Q: How does a binder grip a site where exposed nonpolar side chains lie among acidic ones? The target is a VOC domain-containing protein from Pseudomonadota, possibly one domain of it, and the binder is a 92-residue minibinder.

Target: MIRAITEVGVAVHDLDAATRLLTQRLGAVPGPVQRFDPYGMEFCMCRVGNVDFELMAPTSGEGVIARFLARHGEGIHHIGFAVDDVAMTQLELGAQGLGFVDAQPRTARFLVKDFGGKVFDTECDFAFTQPKSLLNILVEFIEYPPGYELGSPLSAGPTRKQAP

Starting binder: SVAEKIQEYDKNNSGELNSLLRQLDKDLRKEFVFTLQGYGTDSAEKIEKFIKDEKDKFLKKADTEQNYEALKKLFKVLEKKAKDVRAIEEAN

Predicted structure:
Amino acid sequence: MIRAITEVGVAVHDLDAATRLLTQRLGAVPGPVQRFDPYGMEFCMCRVGNVDFELMAPTSGEGVIARFLARHGEGIHHIGFAVDDVAMTQLELGAQGLGFVDAQPRTARFLVKDFGGKVFDTECDFAFTQPKSLLNILVEFIEYPPGYELGSPLSAGPTRKQAP
Amino acid sequence: SVAEKIQEYDKNNSGELNSLLRQLDKDLRKEFVFTLQGYGTDSAEKIEKFIKDEKDKFLKKADTEQNYEALKKLFKVLEKKAKDVRAIEEAN
Repeated sequence: MIRAITEVGVAVHDLDAATRLLTQRLGAVPGPVQRFDPYGMEFCMCRVGNVDFELMAPTSGEGVIARFLARHGEGIHHIGFAVDDVAMTQLELGAQGLGFVDAQPRTARFLVKDFGGKVFDTECDFAFTQPKSLLNILVEFIEYPPGYELGSPLSAGPTRKQAP
Repeated sequence: SVAEKIQEYDKNNSGELNSLLRQLDKDLRKEFVFTLQGYGTDSAEKIEKFIKDEKDKFLKKADTEQNYEALKKLFKVLEKKAKDVRAIEEAN
């Protein structure tokens, strides 16, 4: 089940400059810089409210982000959704006709910080859709570790009933 | 095409499989789904090979009655799917 939008991936030329821009202009709270060598990139999760901007910059002239920048310039690369179970999400949506880049989800280790401030150093499973099967939007489904708190609960505890 | 008919079969017949998968403990479910997707389910031969290679291994991994019963039912559903997909293939 899709639970929330949790990240917007943004391709940028200069990670440090882009991080400062979001911090100064949007009040973003930056996390640590991390590397993801399979994509030839470094990235930083810049939190704005209940969503992270994943700023991604190339570490070489090759790779997914370098090619994106060459073709499109800086901009939104993908939208990430939190799901309860990415294997089931891919299986279920695939049976309904949604195309996926890979036959099964990928697994990689990341530092992830939840919206309650807890940090996890853990493996996460994720899957990307084929853009042409979804309005030319690159969508990522992400399964966070157990106990990960999402940013914007629509309902608070049993006493949340306040007059509008 | 045969591929389109198998896709239509999946659209109409995935609910029971998905319900049974959700009865497995999370780690066992993940392993089952990842393994199944690794074989593929777009032909009867692939489904049959998964059942032949993996059924006994998964049943041995069941550490609760709930997991064991769900796995038994899952393999029955996959056996039915293999027969149905083979019928689609042989009709074309």

A: It has to cover the greasy surface while leaving polar groups with partners or water. At the start, two binder helices meet the target helix that carries A87, M88, L91, E92 and A95, and basic residues on the second reach the target's D85, D125 and E143. All structures and binding outcomes here are computed, not measured. Each step is compared with the template, the best design so far.

Q: Which way does binding move with R22->M + Q37->H?

A: Predicted binding deteriorates sharply. R22, on the first helix, lies against target M88 and forms a salt bridge with E92, while Q37, on the second, only grazes the target around L91. Methionine cannot keep that bridge, but the variant has no reliable pose, and neither replacement can be blamed alone.

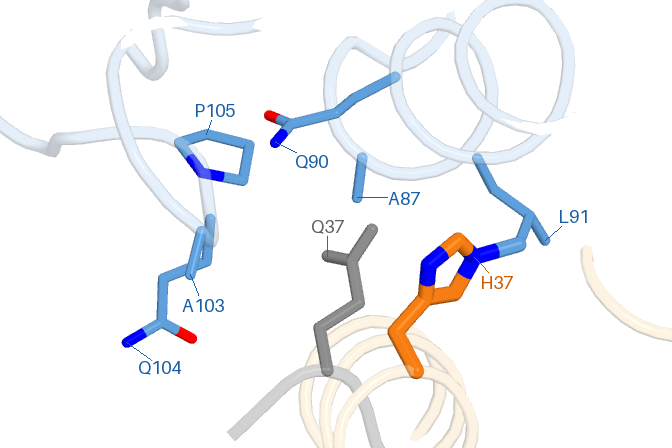
Q37->H near target Q90, L91 and Q104, with the old side chain gray, the new one orange and target residues blue. Throughout, dashed lines are the polar contacts of just the one model drawn; a bond that most other predictions lack is treated as absent in the text.

Q: How would you classify R22->K?

A: Strongly affinity-reducing, by prediction. Lysine keeps the charge, yet no dependable placement emerges. Charge alone seems insufficient beside target M88 and E92, and arginine's broad, flat end may matter.

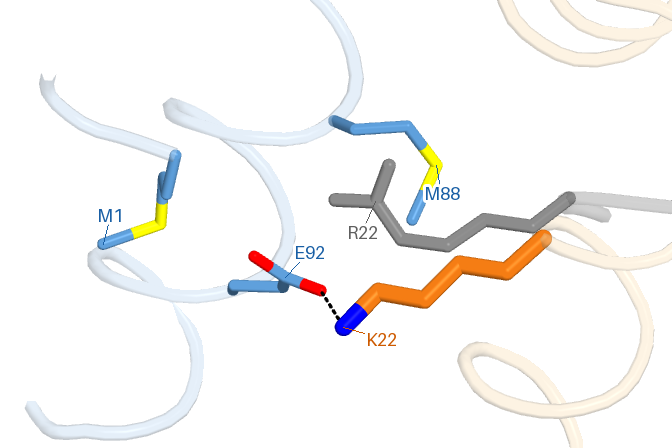
R22->K beside target M88 and E92.

Q: Is R22->Y likely to gain or lose affinity?

A: It is predicted to gain, and becomes the template. Tyrosine keeps the contact with target M88, rests against E92 and hydrogen-bonds to it in place of the salt bridge. A ring with a polar tip plausibly suits this half-greasy, half-acidic spot. Binder K11 also gains a backbone hydrogen bond with target A95.

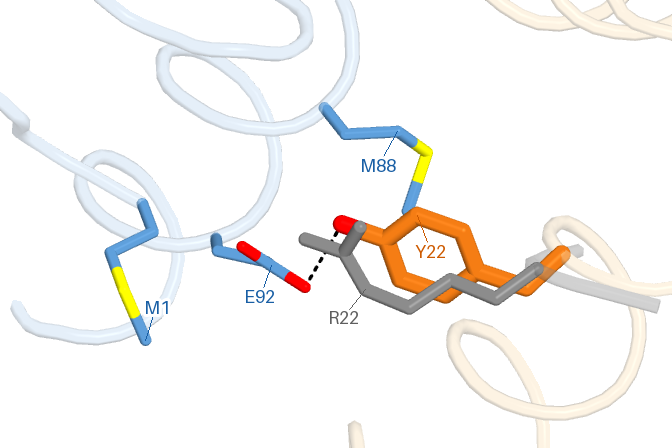
R22->Y beside target M88 and E92.

Q: What happens to binding with L21->P + Y22->N?

A: It falls steeply in the prediction, and no trustworthy pose remains. Both original residues cover target M88. Proline tends to break helices and asparagine is much shorter than tyrosine, so either could be responsible.

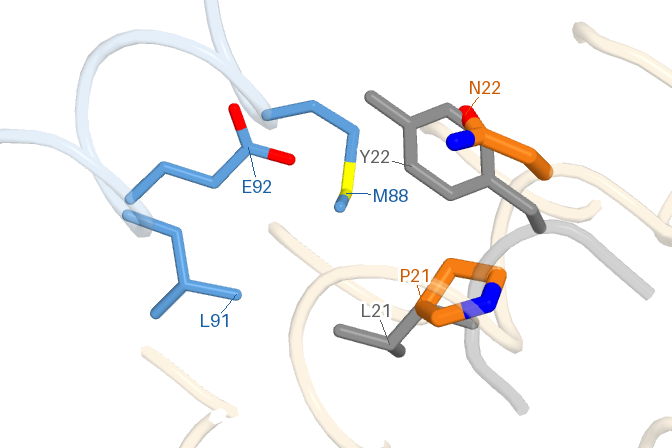
L21->P + Y22->N near target M88, L91 and E92.

Q: Where does K11->A + N18->F fall?

A: It is predicted to be affinity-enhancing, and both replacements enter the template. On the first helix, N18 touches only target M88, whereas phenylalanine spreads across M88, L91, E92 and A95. A11 keeps the backbone hydrogen bonds to target A95 and Q96. The extra nonpolar cover is a plausible cause, though the two replacements are not separated.

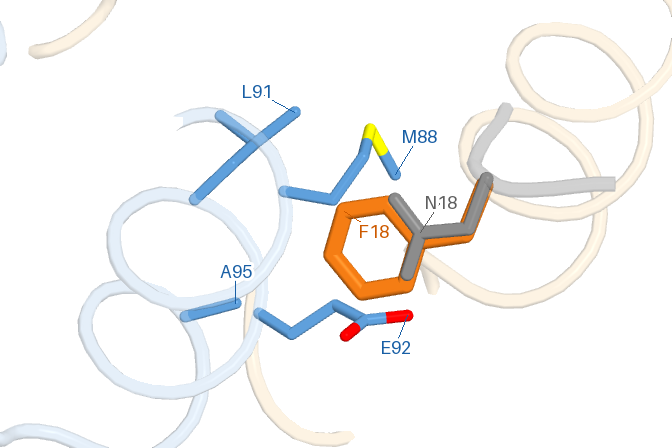
N18->F with target M88, L91, E92 and A95.

Q: Should F34->R gain or lose affinity?

A: A loss is expected. F34, on the second helix, sits against target A87 and P105. Arginine keeps P105, hydrogen-bonds to its backbone and pairs with D125, but gives up A87. Elsewhere, binder K30 gains a salt bridge with target E143, and K26 stops packing against D85. The new polar links, which compete with water, apparently do not repay the lost ring.

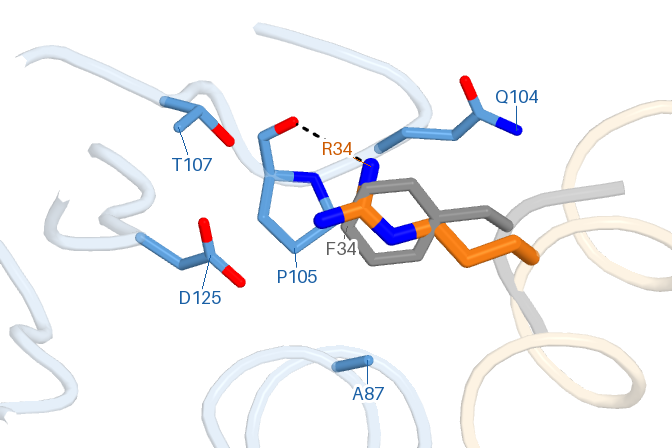
F34->R among target A87, P105 and D125.

Q: Does D10->L shift binding either way?

A: No clear change is predicted, so D10 stays. Aspartate leans on target A95, which leucine hardly reaches. Binder A11 gains packing against target Q96, but Q7 loses its bond to G94 and F18 its contact with A95. Extra grease seems to offer little here.

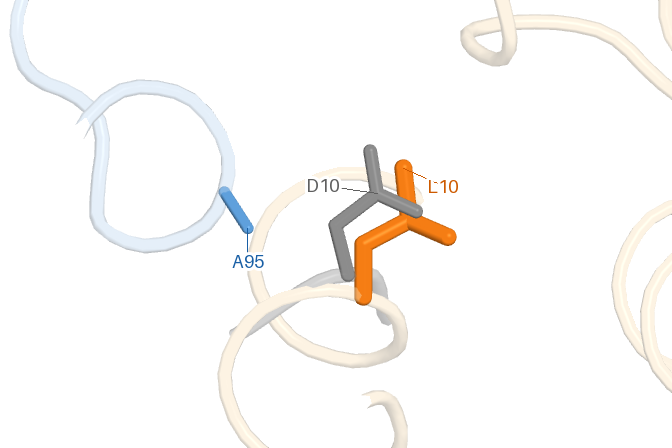
D10->L next to target A95.

Q: What class does Q7->T belong in?

A: Affinity-reducing, as modelled. Q7, early in the first helix, hydrogen-bonds to the backbone of target G94 and A95 and touches G97. Threonine is polar but probably too short, and merely brushes A95 and G97.

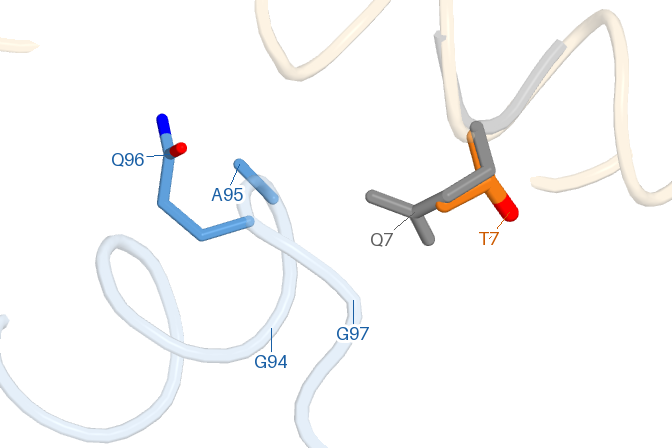
Q7->T near target G94, A95 and G97.

Q: Is a gain or a loss likely with Q7->A + Q37->R?

A: A large loss is predicted. Alanine drops Q7's hydrogen bonds, binder D10 loses contact with target A95, and A11 loses its backbone bond there. Arginine keeps Q37's contact with target L91, adding Q90 and a bond to the A103 backbone. The first helix's loosened hold may explain the result, but arginine could share the blame.

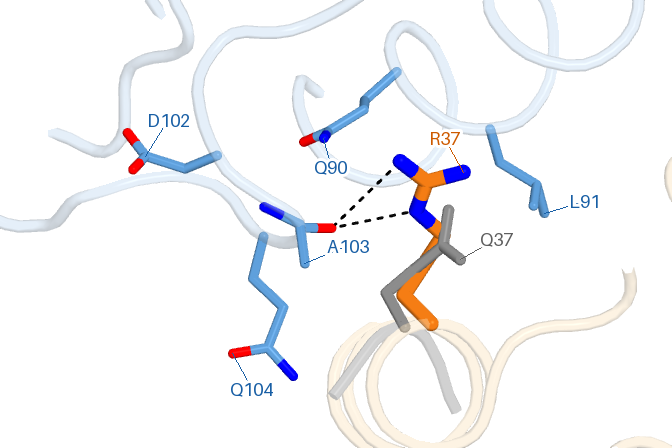
Q37->R near target Q90, L91 and A103.

Q: In which direction does K30->I + Q37->R take binding?

A: Far downward, by prediction, with no credible pose. Isoleucine cannot reproduce the salt bridge from K30, on the second helix, to target D125. Both variants carrying R37 fare badly, but each also removes a polar contact elsewhere, so its own effect stays unknown.

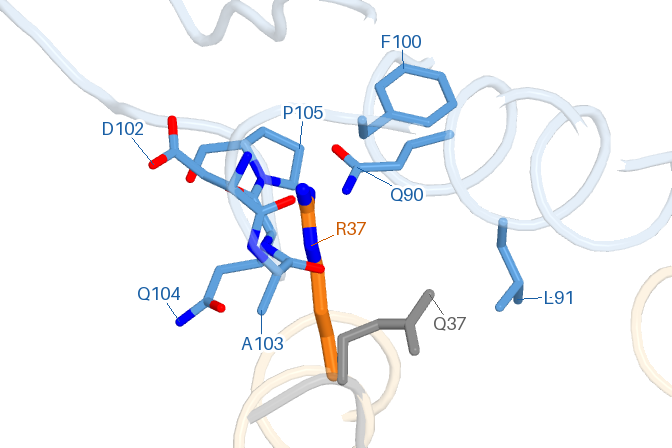
Q37->R laid onto the template's pose, near target Q90, L91 and Q104.

Q: How does Y22->R classify?

A: It is computed to be affinity-reducing. Arginine restores the salt bridge with target E92 and still touches M88, but lacks tyrosine's packing against E92. This supports the inference that cover plus a hydrogen bond is worth more here than charge.

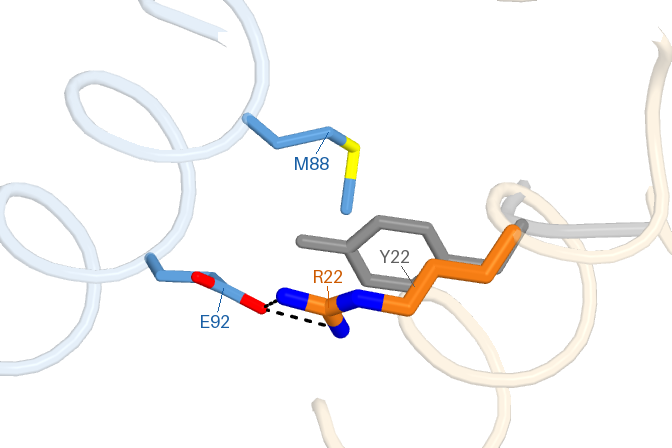
Y22->R beside target M88 and E92.

Q: Would Q7->V gain or lose affinity?

A: It is predicted to lose. Like threonine, valine only skims target A95 and G97 and makes neither backbone bond. Both short, branched side chains fall behind, suggesting that this position needs glutamine's reach and amide.

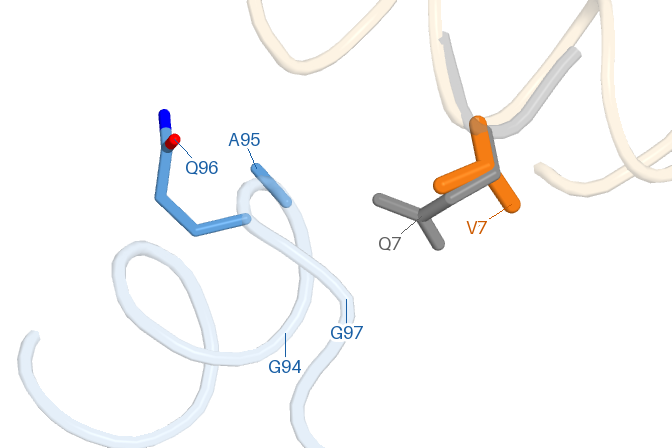
Q7->V near target G94, A95 and G97.

Q: How does binding respond to Q37->L?

A: Predicted binding improves, and leucine joins the template. Glutamine rests on target L91 alone, while leucine contacts Q90, L91 and Q104, probably because a nonpolar side chain fits L91 and the carbon stems of those glutamines. Binder K26 trades packing against target D85 for a salt bridge, and Q7 loses its bond to G94.

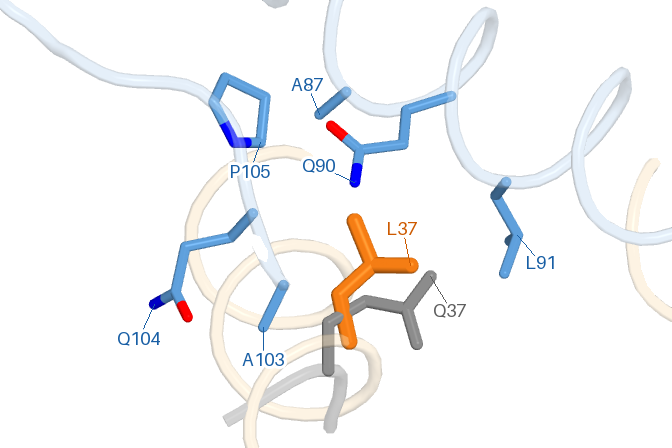
Q37->L among target Q90, L91 and Q104.

Q: Is V33->F enhancing, reducing or neutral?

A: Heavily affinity-reducing in the prediction, with no convincing placement. V33, on the second helix, fits against target A87 and L91. A ring may be too bulky there and hold the helices apart.

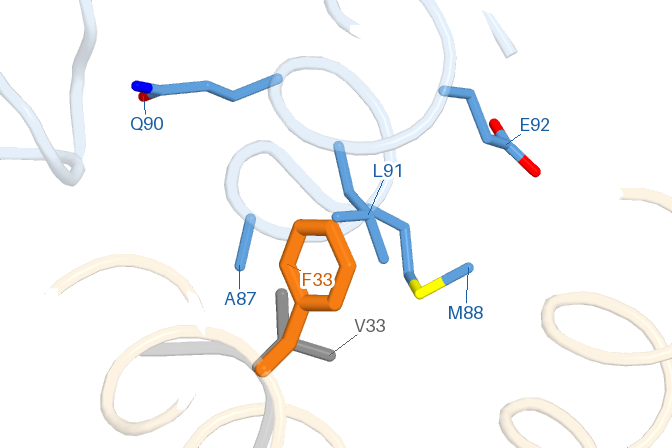
V33->F laid onto the template's pose, near target A87 and L91.

Q: What is the likely effect on affinity of F18->L + L21->M?

A: A loss is predicted. L18 touches target M88, L91 and E92 just as F18 does, and M21 adds L91 to L21's contact with M88. Binder Y22, however, stops packing against target E92. The smaller residue at 18 or the more flexible one at 21 may support that cluster less well, but the contacts do not settle which.

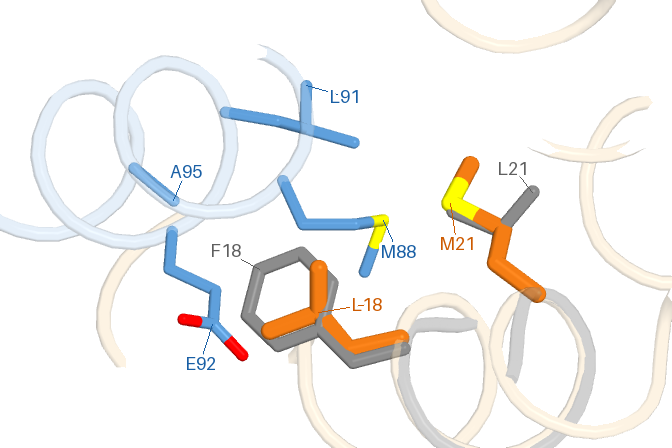
F18->L + L21->M near target M88, L91 and E92.

Q: Which design comes out best overall?

A: The one carrying K11->A + N18->F + R22->Y + Q37->L. It is predicted to bind far better than the start, with a confidently modelled interface.

Final binder: SVAEKIQEYDANNSGELFSLLYQLDKDLRKEFVFTLLGYGTDSAEKIEKFIKDEKDKFLKKADTEQNYEALKKLFKVLEKKAKDVRAIEEAN

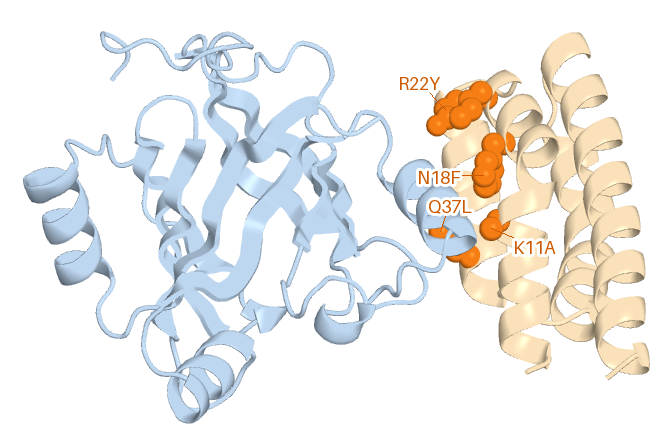
The final complex, with the target pale blue, the binder pale orange and side chains that differ from the start as orange spheres.

Q: So what does this target want from a binder?

A: The predictions favor nonpolar cover over the target's A87, M88 and L91, with polar contacts around it. On the binder's first helix, that means F18 and L21 over M88, tyrosine at 22 to cover and hydrogen-bond E92, and a long amide at 7 to reach the A95 backbone. Position 11 bonds through its backbone, so alanine suffices.

On the second helix, they favor a compact V33, an aromatic F34 against target A87 and P105, and leucine at 37 against L91. Binder K26, R29 and K30 pair with target D85, E143 and D125, though none is tested alone.

They disfavor short side chains at 7, a ring at 33, and trading the rings at 22 or 34 for a positive charge, even one that makes a salt bridge.